# Redesigning a nanobody against a bacterial ACT domain-containing protein

The target, an ACT domain-containing protein: MPEEIRRVEYFYFWVEDKPGEAARLLGKLKDARVNLLSFNAFPGGGGQSQLTVVPEKPETFVATAKDAGVNPSGRRGCFLVQGDDHAGAAHDVLRRLAEAKVNCVASNGCSSAGGLFGMVIFVKPGDLPAASKALGVR

The starting nanobody binder, numbered sequentially along its chain: QVQLVESGGGLVQPGGSLRLSCVASGFTSSSDVFNWFRQAPGKEREFVAGVMVMFDSTYYADSVKGRFTVSRDDAKNTVYLQMNSLKPEDTGVYYCKRRGIFSSDALWGQGTQVTVSS

The two are predicted to dock like this:
Amino acid sequence: MPEEIRRVEYFYFWVEDKPGEAARLLGKLKDARVNLLSFNAFPGGGGQSQLTVVPEKPETFVATAKDAGVNPSGRRGCFLVQGDDHAGAAHDVLRRLAEAKVNCVASNGCSSAGGLFGMVIFVKPGDLPAASKALGVR
Amino acid sequence: QVQLVESGGGLVQPGGSLRLSCVASGFTSSSDVFNWFRQAPGKEREFVAGVMVMFDSTYYADSVKGRFTVSRDDAKNTVYLQMNSLKPEDTGVYYCKRRGIFSSDALWGQGTQVTVSS
């Protein structure tokens, strides 16, 4: 089955690299009903971890994050791929990017109930227009 | 053998600027994390700034926020530290550190001296 590909927006911000800090922020997002389509966290050194989030509603996320005392990055584009065949979808997307000579700088995928999957694909900001064209999205 | 070479240090007056370079021999990967540390005489190394290559995302110690900027030139395998509005407290040896995002193993450069004084 064909995958659905959307251009979505991500933000990153830094939290202390200690237990409970990410949970505190996510609790505030939950209270404000800010849903995340994707989330990851990586340590960066200096006692800080980077959280990278793809909110369903970017404007609401930005307002909630500021109220929570964090300073998110500016908006950045990435791609959300959804479908029911994650191996086939991953191959198709990466092939189309490779044919357009666009490097995928990061990606991660996850399956869900019902045999569905989701995958987020990150490219360099300068490659966003070429990647959008290669993947058939605006 | 992968090595990191810092350069760009020197003597500068308070309020001045310097740009440090960290050249990484060999391949730079999207999974790399680069940090700048500094060490004043008789003190421990302290974190200054960092960049996570995967997202081109940067972060800074509170003492340097707004004055220092990290940037990269991938074609030259180089990470920069632009230091503006320098203060005597910024004096020390500046080190570049590189690790993989999932690795505890790190590479350190030999350091470059920065001296801020009249």
């Amino acid at each position: 089955m064909p995958e659905e590909i959307r251009r979505v927006e991500y933000f990153y911000f830094w939290v202390e690299d200690k237990p409970g800090e990410a949970a505190r922020l996510l609790g505030k997002l939950k209270d404000a009903r800010v849903n995340l389509l994707s989330f990851n966290a990586f340590p960066g050194g200096g006692g800080q971890s980077q959280l990278t989030v793809v909110p369903e509603k970017p404007e609401t996320f930005v307002a909630t994050a500021k109220d929570a005392g964090v300073n998110p990055s500016g908006r950045r584009g990435c791609f959300l791929v959804q479908g029911d065949d994650h191996a086939g979808a991953a191959h198709d997307v990466l092939r189309r990017l490779a044919e357009a000579k666009v490097n995928c700088v990061a990606s991660n995928g996850c399956s869900s109930a019902g045999g569905l999957f989701g995958m987020v694909i990150f490219v360099k900001p300068g490659d966003l227009p070429a990647a959008s064209k290669a993947l058939g999205v605006r | 053998q992968v090595q990191l070479v810092e350069s760009g240090g020197g003597l500068v007056q308070p309020g001045g600027s310097l740009r440090l370079s960290c050249v990484a021999s060999g391949f730079t990967s999207s999974s790399d994390v680069f940090n700048w540390f500094r060490q004043a005489p008789g003190k421990e190394r302290e974190f200054v700034a960092g960049v996570m290559v995967m997202f081109d995302s940067t972060y800074y110690a509170d003492s340097v926020k707004g004055r220092f900027t990290v940037s990269r030139d991938d074609a030259k395998n180089t990470v920069y530290l632009q230091m503006n509005s320098l203060k005597p407290e910024d004096t020390g040896v500046y080190y570049c550190k590189r690790r993989g995002i999932f690795s505890s193993d790190a590479l350190w450069g030999q350091g470059t001296q920065v001296t801020v004084s009249s």

All structures and effects on binding described here come from computation, not experiment.

## 1. Tyr59→His

The binder's Tyr59, in CDR2, rests against the target's Trp14 and Gln48. Is Tyr59→His worth making?

Probably, yes: a gain in binding is predicted, and this design becomes the incumbent. Histidine keeps both contacts and adds hydrogen bonds to the backbone of the target's Gly44 and Gly45. Its small polar ring seems to suit a stretch where glycines leave the backbone exposed. Elsewhere, binder Asp74 gains a salt bridge to target Lys124.

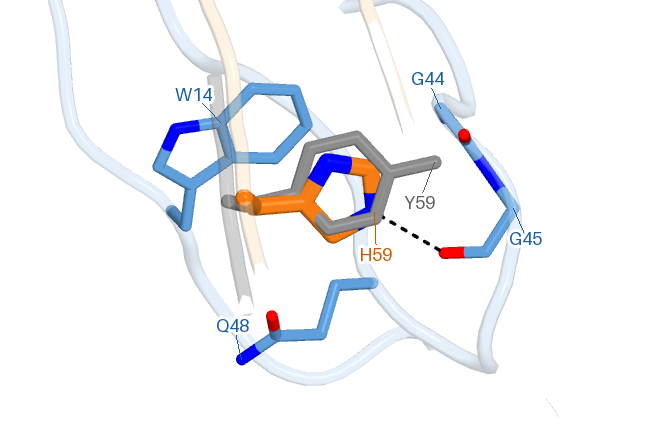
Tyr59→His beside target Trp14, Gly44, Gly45 and Gln48, with the old side chain gray, the new one orange and target residues blue. Here and below, any dashes link polar atoms that lie close in one sampled model; the discussion ignores those that don't recur across predictions.

## 2. Arg99→Trp and Phe102→Trp

In CDR3, Arg99 hydrogen-bonds to the backbone of target Pro43, and Phe102 touches target Phe42. Suppose both become tryptophan. Would that be an upgrade?

No, the prediction is more of a wash, and the incumbent stays. Trp99 trades the hydrogen bond for contact with Pro43 and Gly44, while Trp102 still meets Phe42. Added surface may merely offset lost polar bonding.

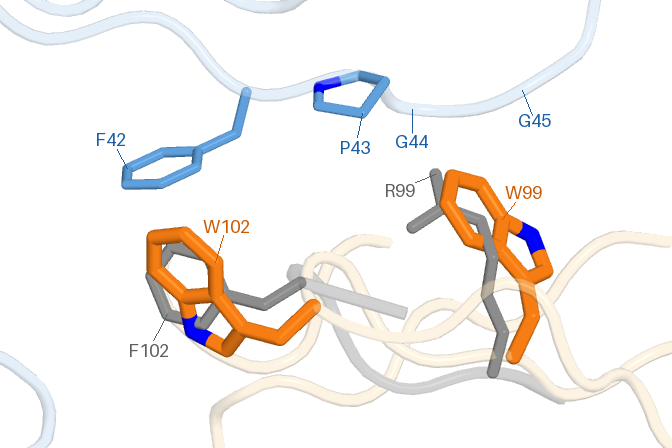
Arg99→Trp and Phe102→Trp with target Phe42, Pro43, Gly44 and Gly45.

## 3. Ser30→Asp

Ser30, in CDR1, lies against target Val105. Does Ser30→Asp strengthen or weaken the complex?

It is predicted to do neither, so it is not kept. Aspartate gives up Val105 for a hydrogen bond to target Asn103, apparently an even exchange.

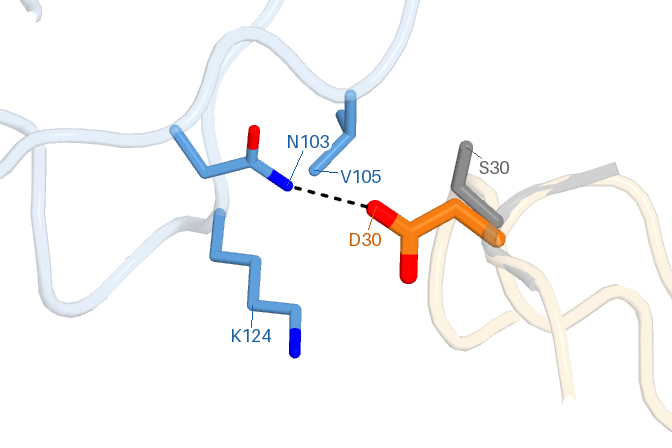
Ser30→Asp with target Asn103, Val105 and Lys124.

## 4. Val33→Tyr

CDR1's Val33 sits against target Gly44. Is the effect of Val33→Tyr on affinity positive, negative or null?

Strongly negative in the model. Tyrosine still touches Gly44, but the binder's Met52 and His59 no longer do, and Met52 also leaves target Phe42. The large ring probably pushes its neighbors off the target.

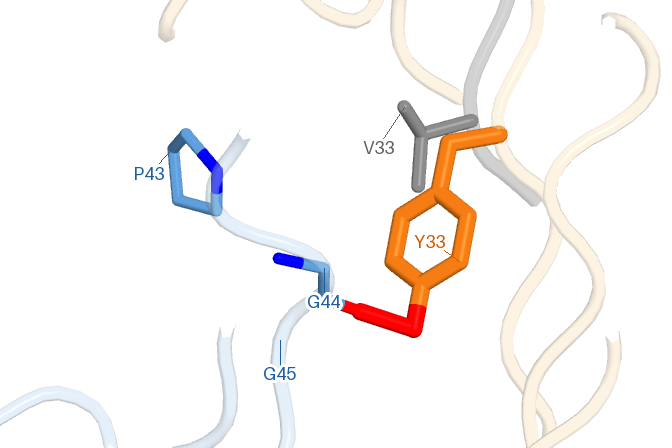
Val33→Tyr with target Pro43, Gly44 and Gly45.

## 5. Asn35→Gln and Asp56→Trp

The binder's Asn35 hydrogen-bonds to the backbone of target Gly44, while Asp56, in CDR2, only grazes target Arg76. What are Asn35→Gln and Asp56→Trp likely to do to binding?

They are predicted to diminish it greatly. The model cannot place this binder reliably, leaving no contacts to interpret and no way to divide the blame.

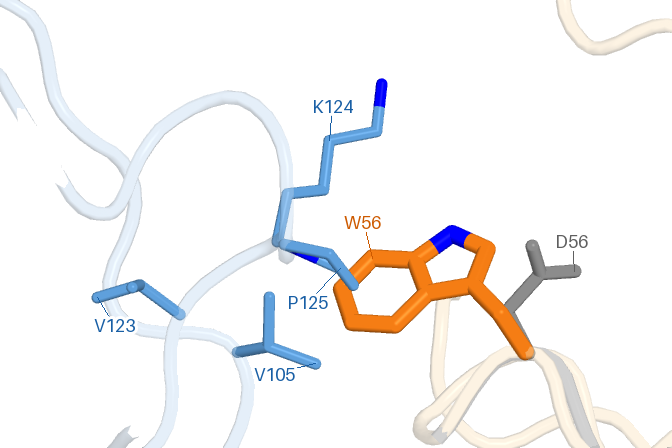
Asp56→Trp with target Val105, Val123, Lys124 and Pro125.

## 6. Phe55→Ser

CDR2's Phe55 nestles among target Tyr10, Thr52 and Phe122, and its backbone hydrogen-bonds to target Arg76. Is Phe55→Ser worth a try?

Probably not; binding is predicted to fall steeply. Serine keeps the backbone bond and adds one to target Gln50, but loses all three ring contacts. One hydrogen bond seems poor payment for vacating a largely aromatic pocket.

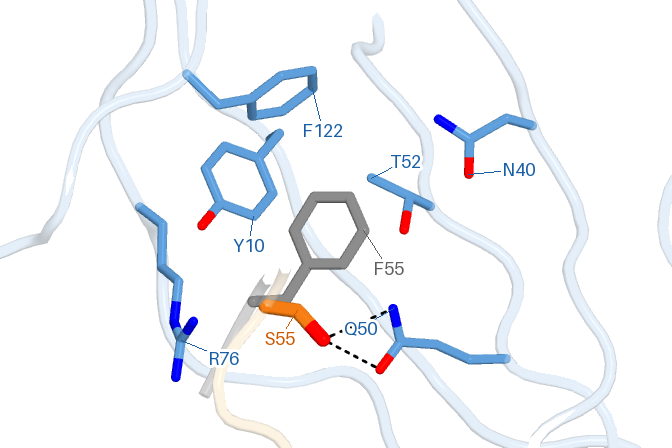
Phe55→Ser with target Tyr10, Gln50, Thr52, Arg76 and Phe122.

## 7. Ser30→Asp and His59→Asp

The incumbent's Ser30 touches target Val105, and its His59 links target Trp14, Gln48 and the Gly44–Gly45 backbone. Would aspartate at both positions be an upgrade?

No, a large predicted downgrade. Asp30 bonds to target Asn103 and forms a salt bridge with Lys124, but Asp59 retains only Trp14. Since Ser30→Asp alone was neutral, position 59 is the likely cause: a short carboxylate lacks histidine's ring and cannot donate hydrogen bonds to backbone carbonyls.

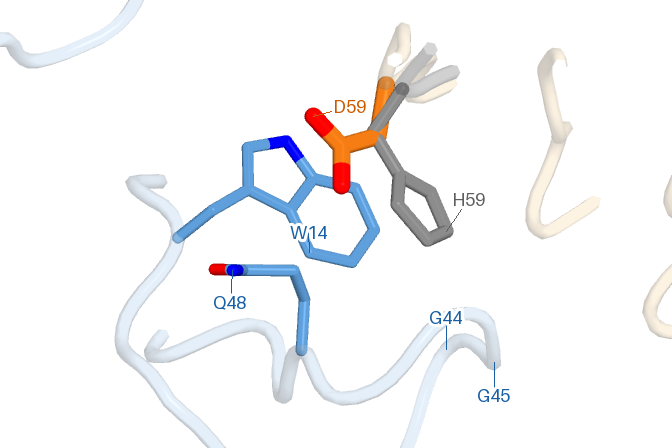
His59→Asp with target Trp14, Gly44, Gly45 and Gln48.

## 8. Ser30→Asp and Asp56→Glu

Again the binder's Ser30 starts against target Val105, with Asp56 just brushing target Arg76. Does pairing Ser30→Asp with Asp56→Glu strengthen or weaken the complex?

It strengthens the modelled complex, and both substitutions enter the incumbent. Asp30 bonds to target Asn103 and pairs with Lys124, despite the like charge of target Asp127 nearby. The longer Glu56 reaches target Pro125. Comparison with design 3 suggests that Glu56 matters, either by itself or in partnership with Asp30.

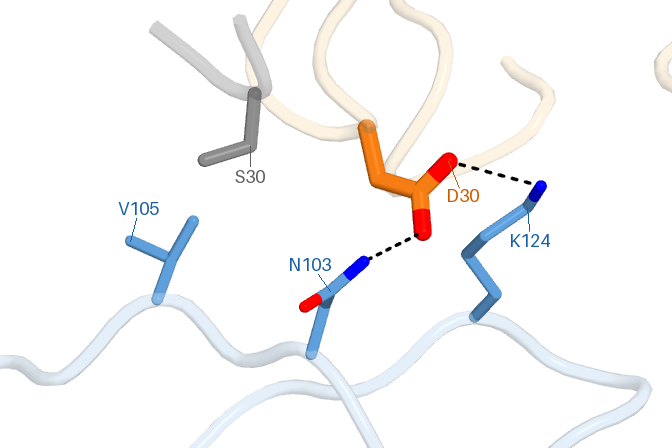
Ser30→Asp with target Asn103, Val105 and Lys124.

## 9. Phe55→Tyr

The incumbent's Phe55 now touches target Tyr10, Phe42, Gln50 and Phe122. Is the effect of Phe55→Tyr positive, negative or null?

The predicted effect is negative. Tyrosine gains a hydrogen bond to target Asn40, but both it and binder Met52 lose Phe42. Accommodating the hydroxyl may shift the ring from its best seat.

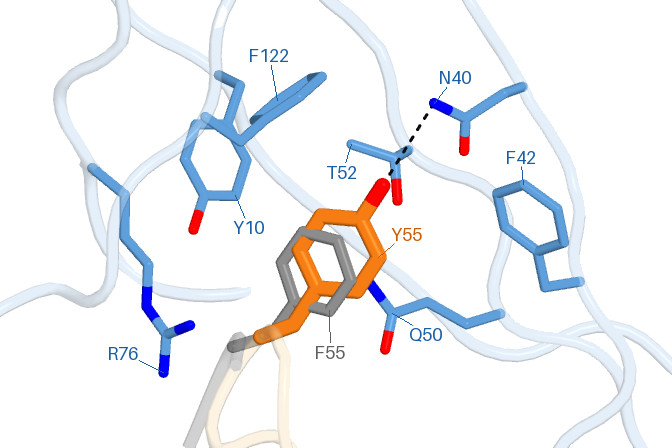
Phe55→Tyr with target Tyr10, Asn40, Phe42, Gln50 and Phe122.

## 10. Ser31→Arg and Met54→Gly

CDR1's Ser31 scarcely reaches target Val105, while CDR2's Met54 lies across target Asn103 to Val105, Val123 and Lys124. What are Ser31→Arg and Met54→Gly likely to do?

Likely enhance binding, by the prediction, and both join the incumbent. Gly54 makes only glancing contact, but Arg31 leans on Val105 and hydrogen-bonds to the backbone of target Cys104. Binder Phe55 also gains Val105, and Glu56 a backbone bond to target Arg76. Removing methionine may make room for arginine, though neither substitution is tested alone.

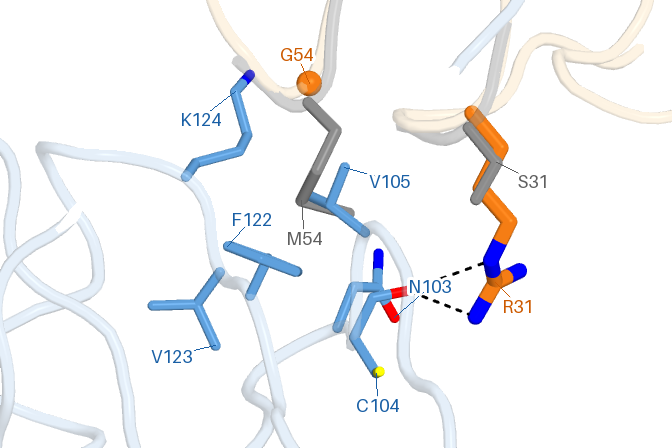
Ser31→Arg and Met54→Gly with target Asn103, Cys104, Val105, Val123 and Lys124.

## 11. Phe55→Leu

The binder's Phe55 now contacts target Tyr10, Phe42, Gln50, Val105, Ala106 and Phe122. Is Phe55→Leu worthwhile?

Probably not; weaker binding is expected. Of those side-chain partners, leucine keeps only Phe42 and Val105. Being hydrophobic appears insufficient: together with serine and tyrosine, this result points to a pocket that prefers a broad, nonpolar ring.

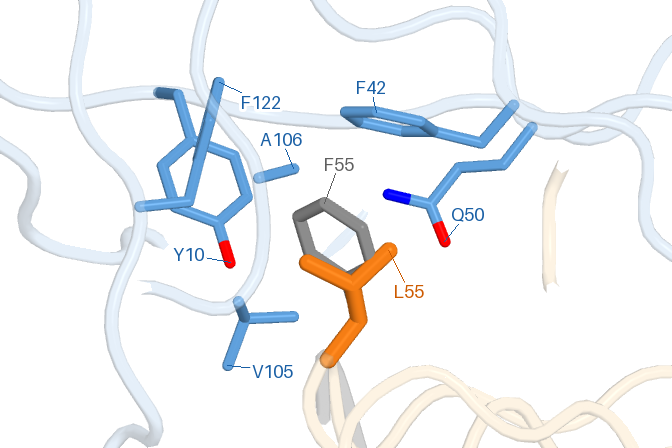
Phe55→Leu with target Tyr10, Phe42, Gln50, Val105, Ala106 and Phe122.

## 12. Asp30→Glu and Asn35→Gln

The binder's Asp30 engages target Asn103 and Lys124, and Asn35 bonds to the target's Gly44 backbone. Suppose Asp30→Glu and Asn35→Gln lengthen each by one carbon. Is that an upgrade?

No, a severe downgrade is predicted. Glu30 keeps the Asn103 bond but loses the salt bridge. Gln35 touches target Gly45 instead of bonding to Gly44, and binder Val33, Phe47 and Met52 each lose a contact. Asn35→Gln also appeared in design 5, which makes it a suspect, but it is never isolated.

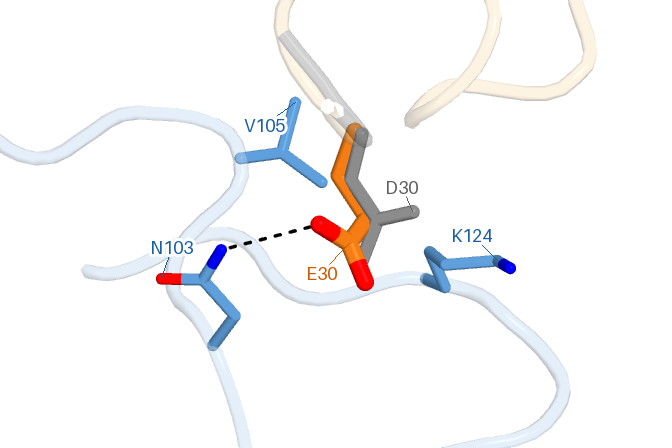
Asp30→Glu with target Asn103, Val105 and Lys124.

## 13. Ser57→Trp

CDR2's Ser57 tucks against target Tyr12 and hydrogen-bonds to target Gln50. Does Ser57→Trp strengthen or weaken the complex?

It is predicted to weaken it sharply, and no trustworthy binding arrangement emerges. A space that fits serine plausibly has no room for an indole ring.

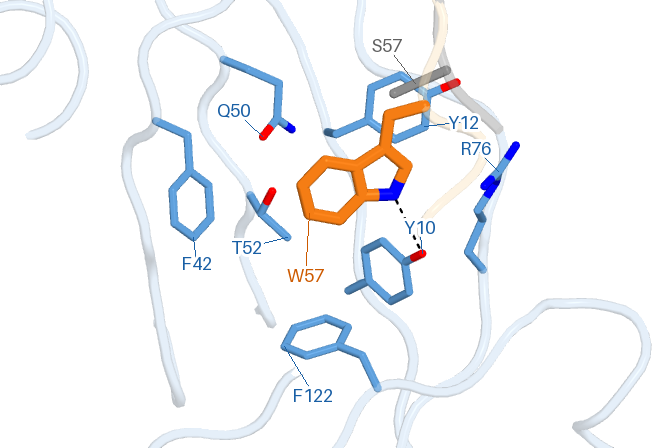
Ser57→Trp with target Tyr10, Tyr12, Phe42 and Gln50.

## 14. Ser57→Tyr and His59→Trp

The binder's Ser57 meets target Tyr12 and Gln50, while His59 meets Trp14, Gln48 and the glycine backbone. Is the effect of Ser57→Tyr with His59→Trp positive, negative or null?

Strongly negative, the computation says, and again the binder's placement is uncertain. Crowding at 57 would agree with design 13, but either substitution could be responsible.

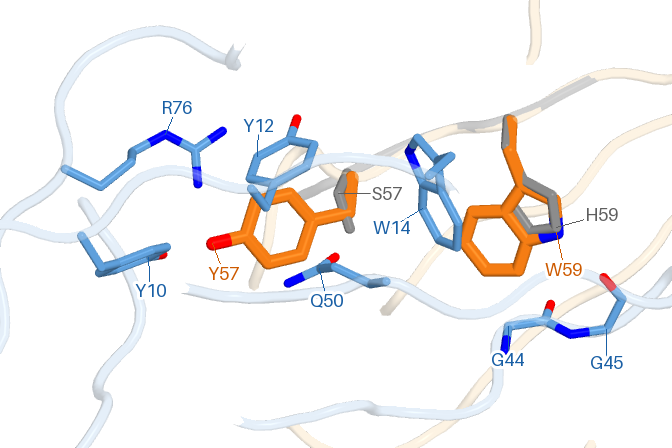
Ser57→Tyr and His59→Trp, laid onto the earlier design's pose, with target Tyr12, Trp14, Gly44, Gly45 and Gln50.

## 15. Glu56→Tyr and His59→Asn

The binder's Glu56 touches target Pro125 and bonds through its backbone to Arg76, while His59 bonds to target Gly44 and Gly45. What are Glu56→Tyr and His59→Asn likely to do?

Likely diminish binding, according to the model. Tyr56 keeps Pro125 but loses the Arg76 bond. Asn59 retains target Trp14 and Gly45 and bonds to Gln48, but lets go of Gly44. Either loss could contribute.

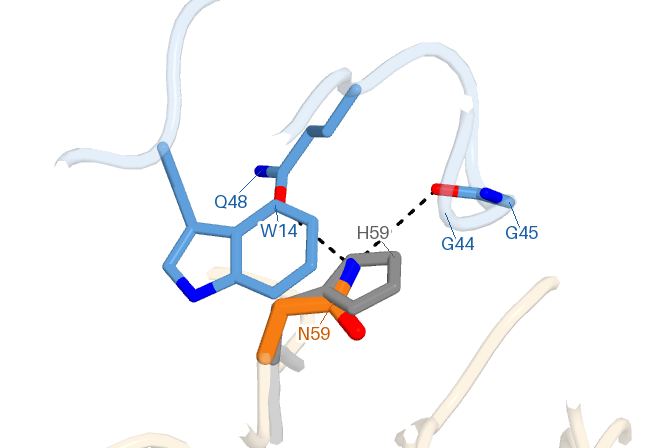
His59→Asn with target Trp14, Gly44, Gly45 and Gln48.

## What this target wants from a binder

The best design is design 10, carrying Ser30→Asp, Ser31→Arg, Met54→Gly, Asp56→Glu and Tyr59→His. It is predicted to bind far better than the starting nanobody, with a confidently modelled interface.

Its sequence: QVQLVESGGGLVQPGGSLRLSCVASGFTSDRDVFNWFRQAPGKEREFVAGVMVGFESTHYADSVKGRFTVSRDDAKNTVYLQMNSLKPEDTGVYYCKRRGIFSSDALWGQGTQVTVSS

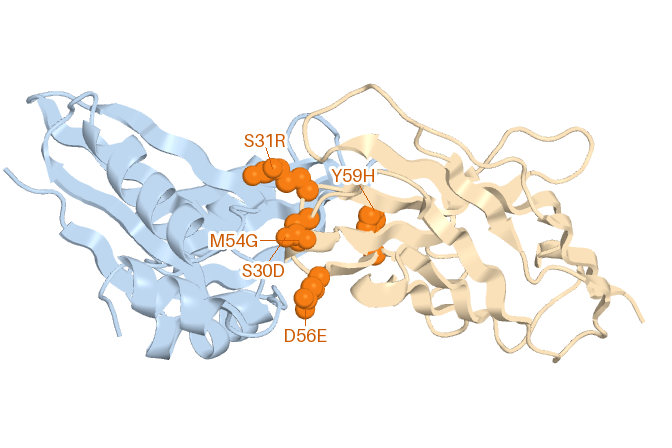
The whole final complex, with the target pale blue, the binder pale orange and side chains that differ from the start as orange spheres.

The predictions favor an interface centered on CDR2. Binder position 55 does best with phenylalanine, filling the pocket around target Tyr10, Phe42 and Phe122. Position 57 suits a small polar residue that bonds to target Gln50. Position 59 favors histidine, which touches target Trp14 while bonding to the Gly44–Gly45 backbone. Compact Val33 and Asn35 hold that same glycine stretch from CDR1.

Around target Asn103 to Val105, Lys124 and Pro125, the predictions favor two pairs of binder residues: Asp30 with Glu56, and Arg31 with Gly54. In CDR3, which meets target Phe42 and Pro43, paired tryptophans bring no predicted gain.

The predictions argue against large rings at binder positions 33 and 57, against replacing Phe55, against a negative charge at 59 and, more tentatively, against lengthening Asn35.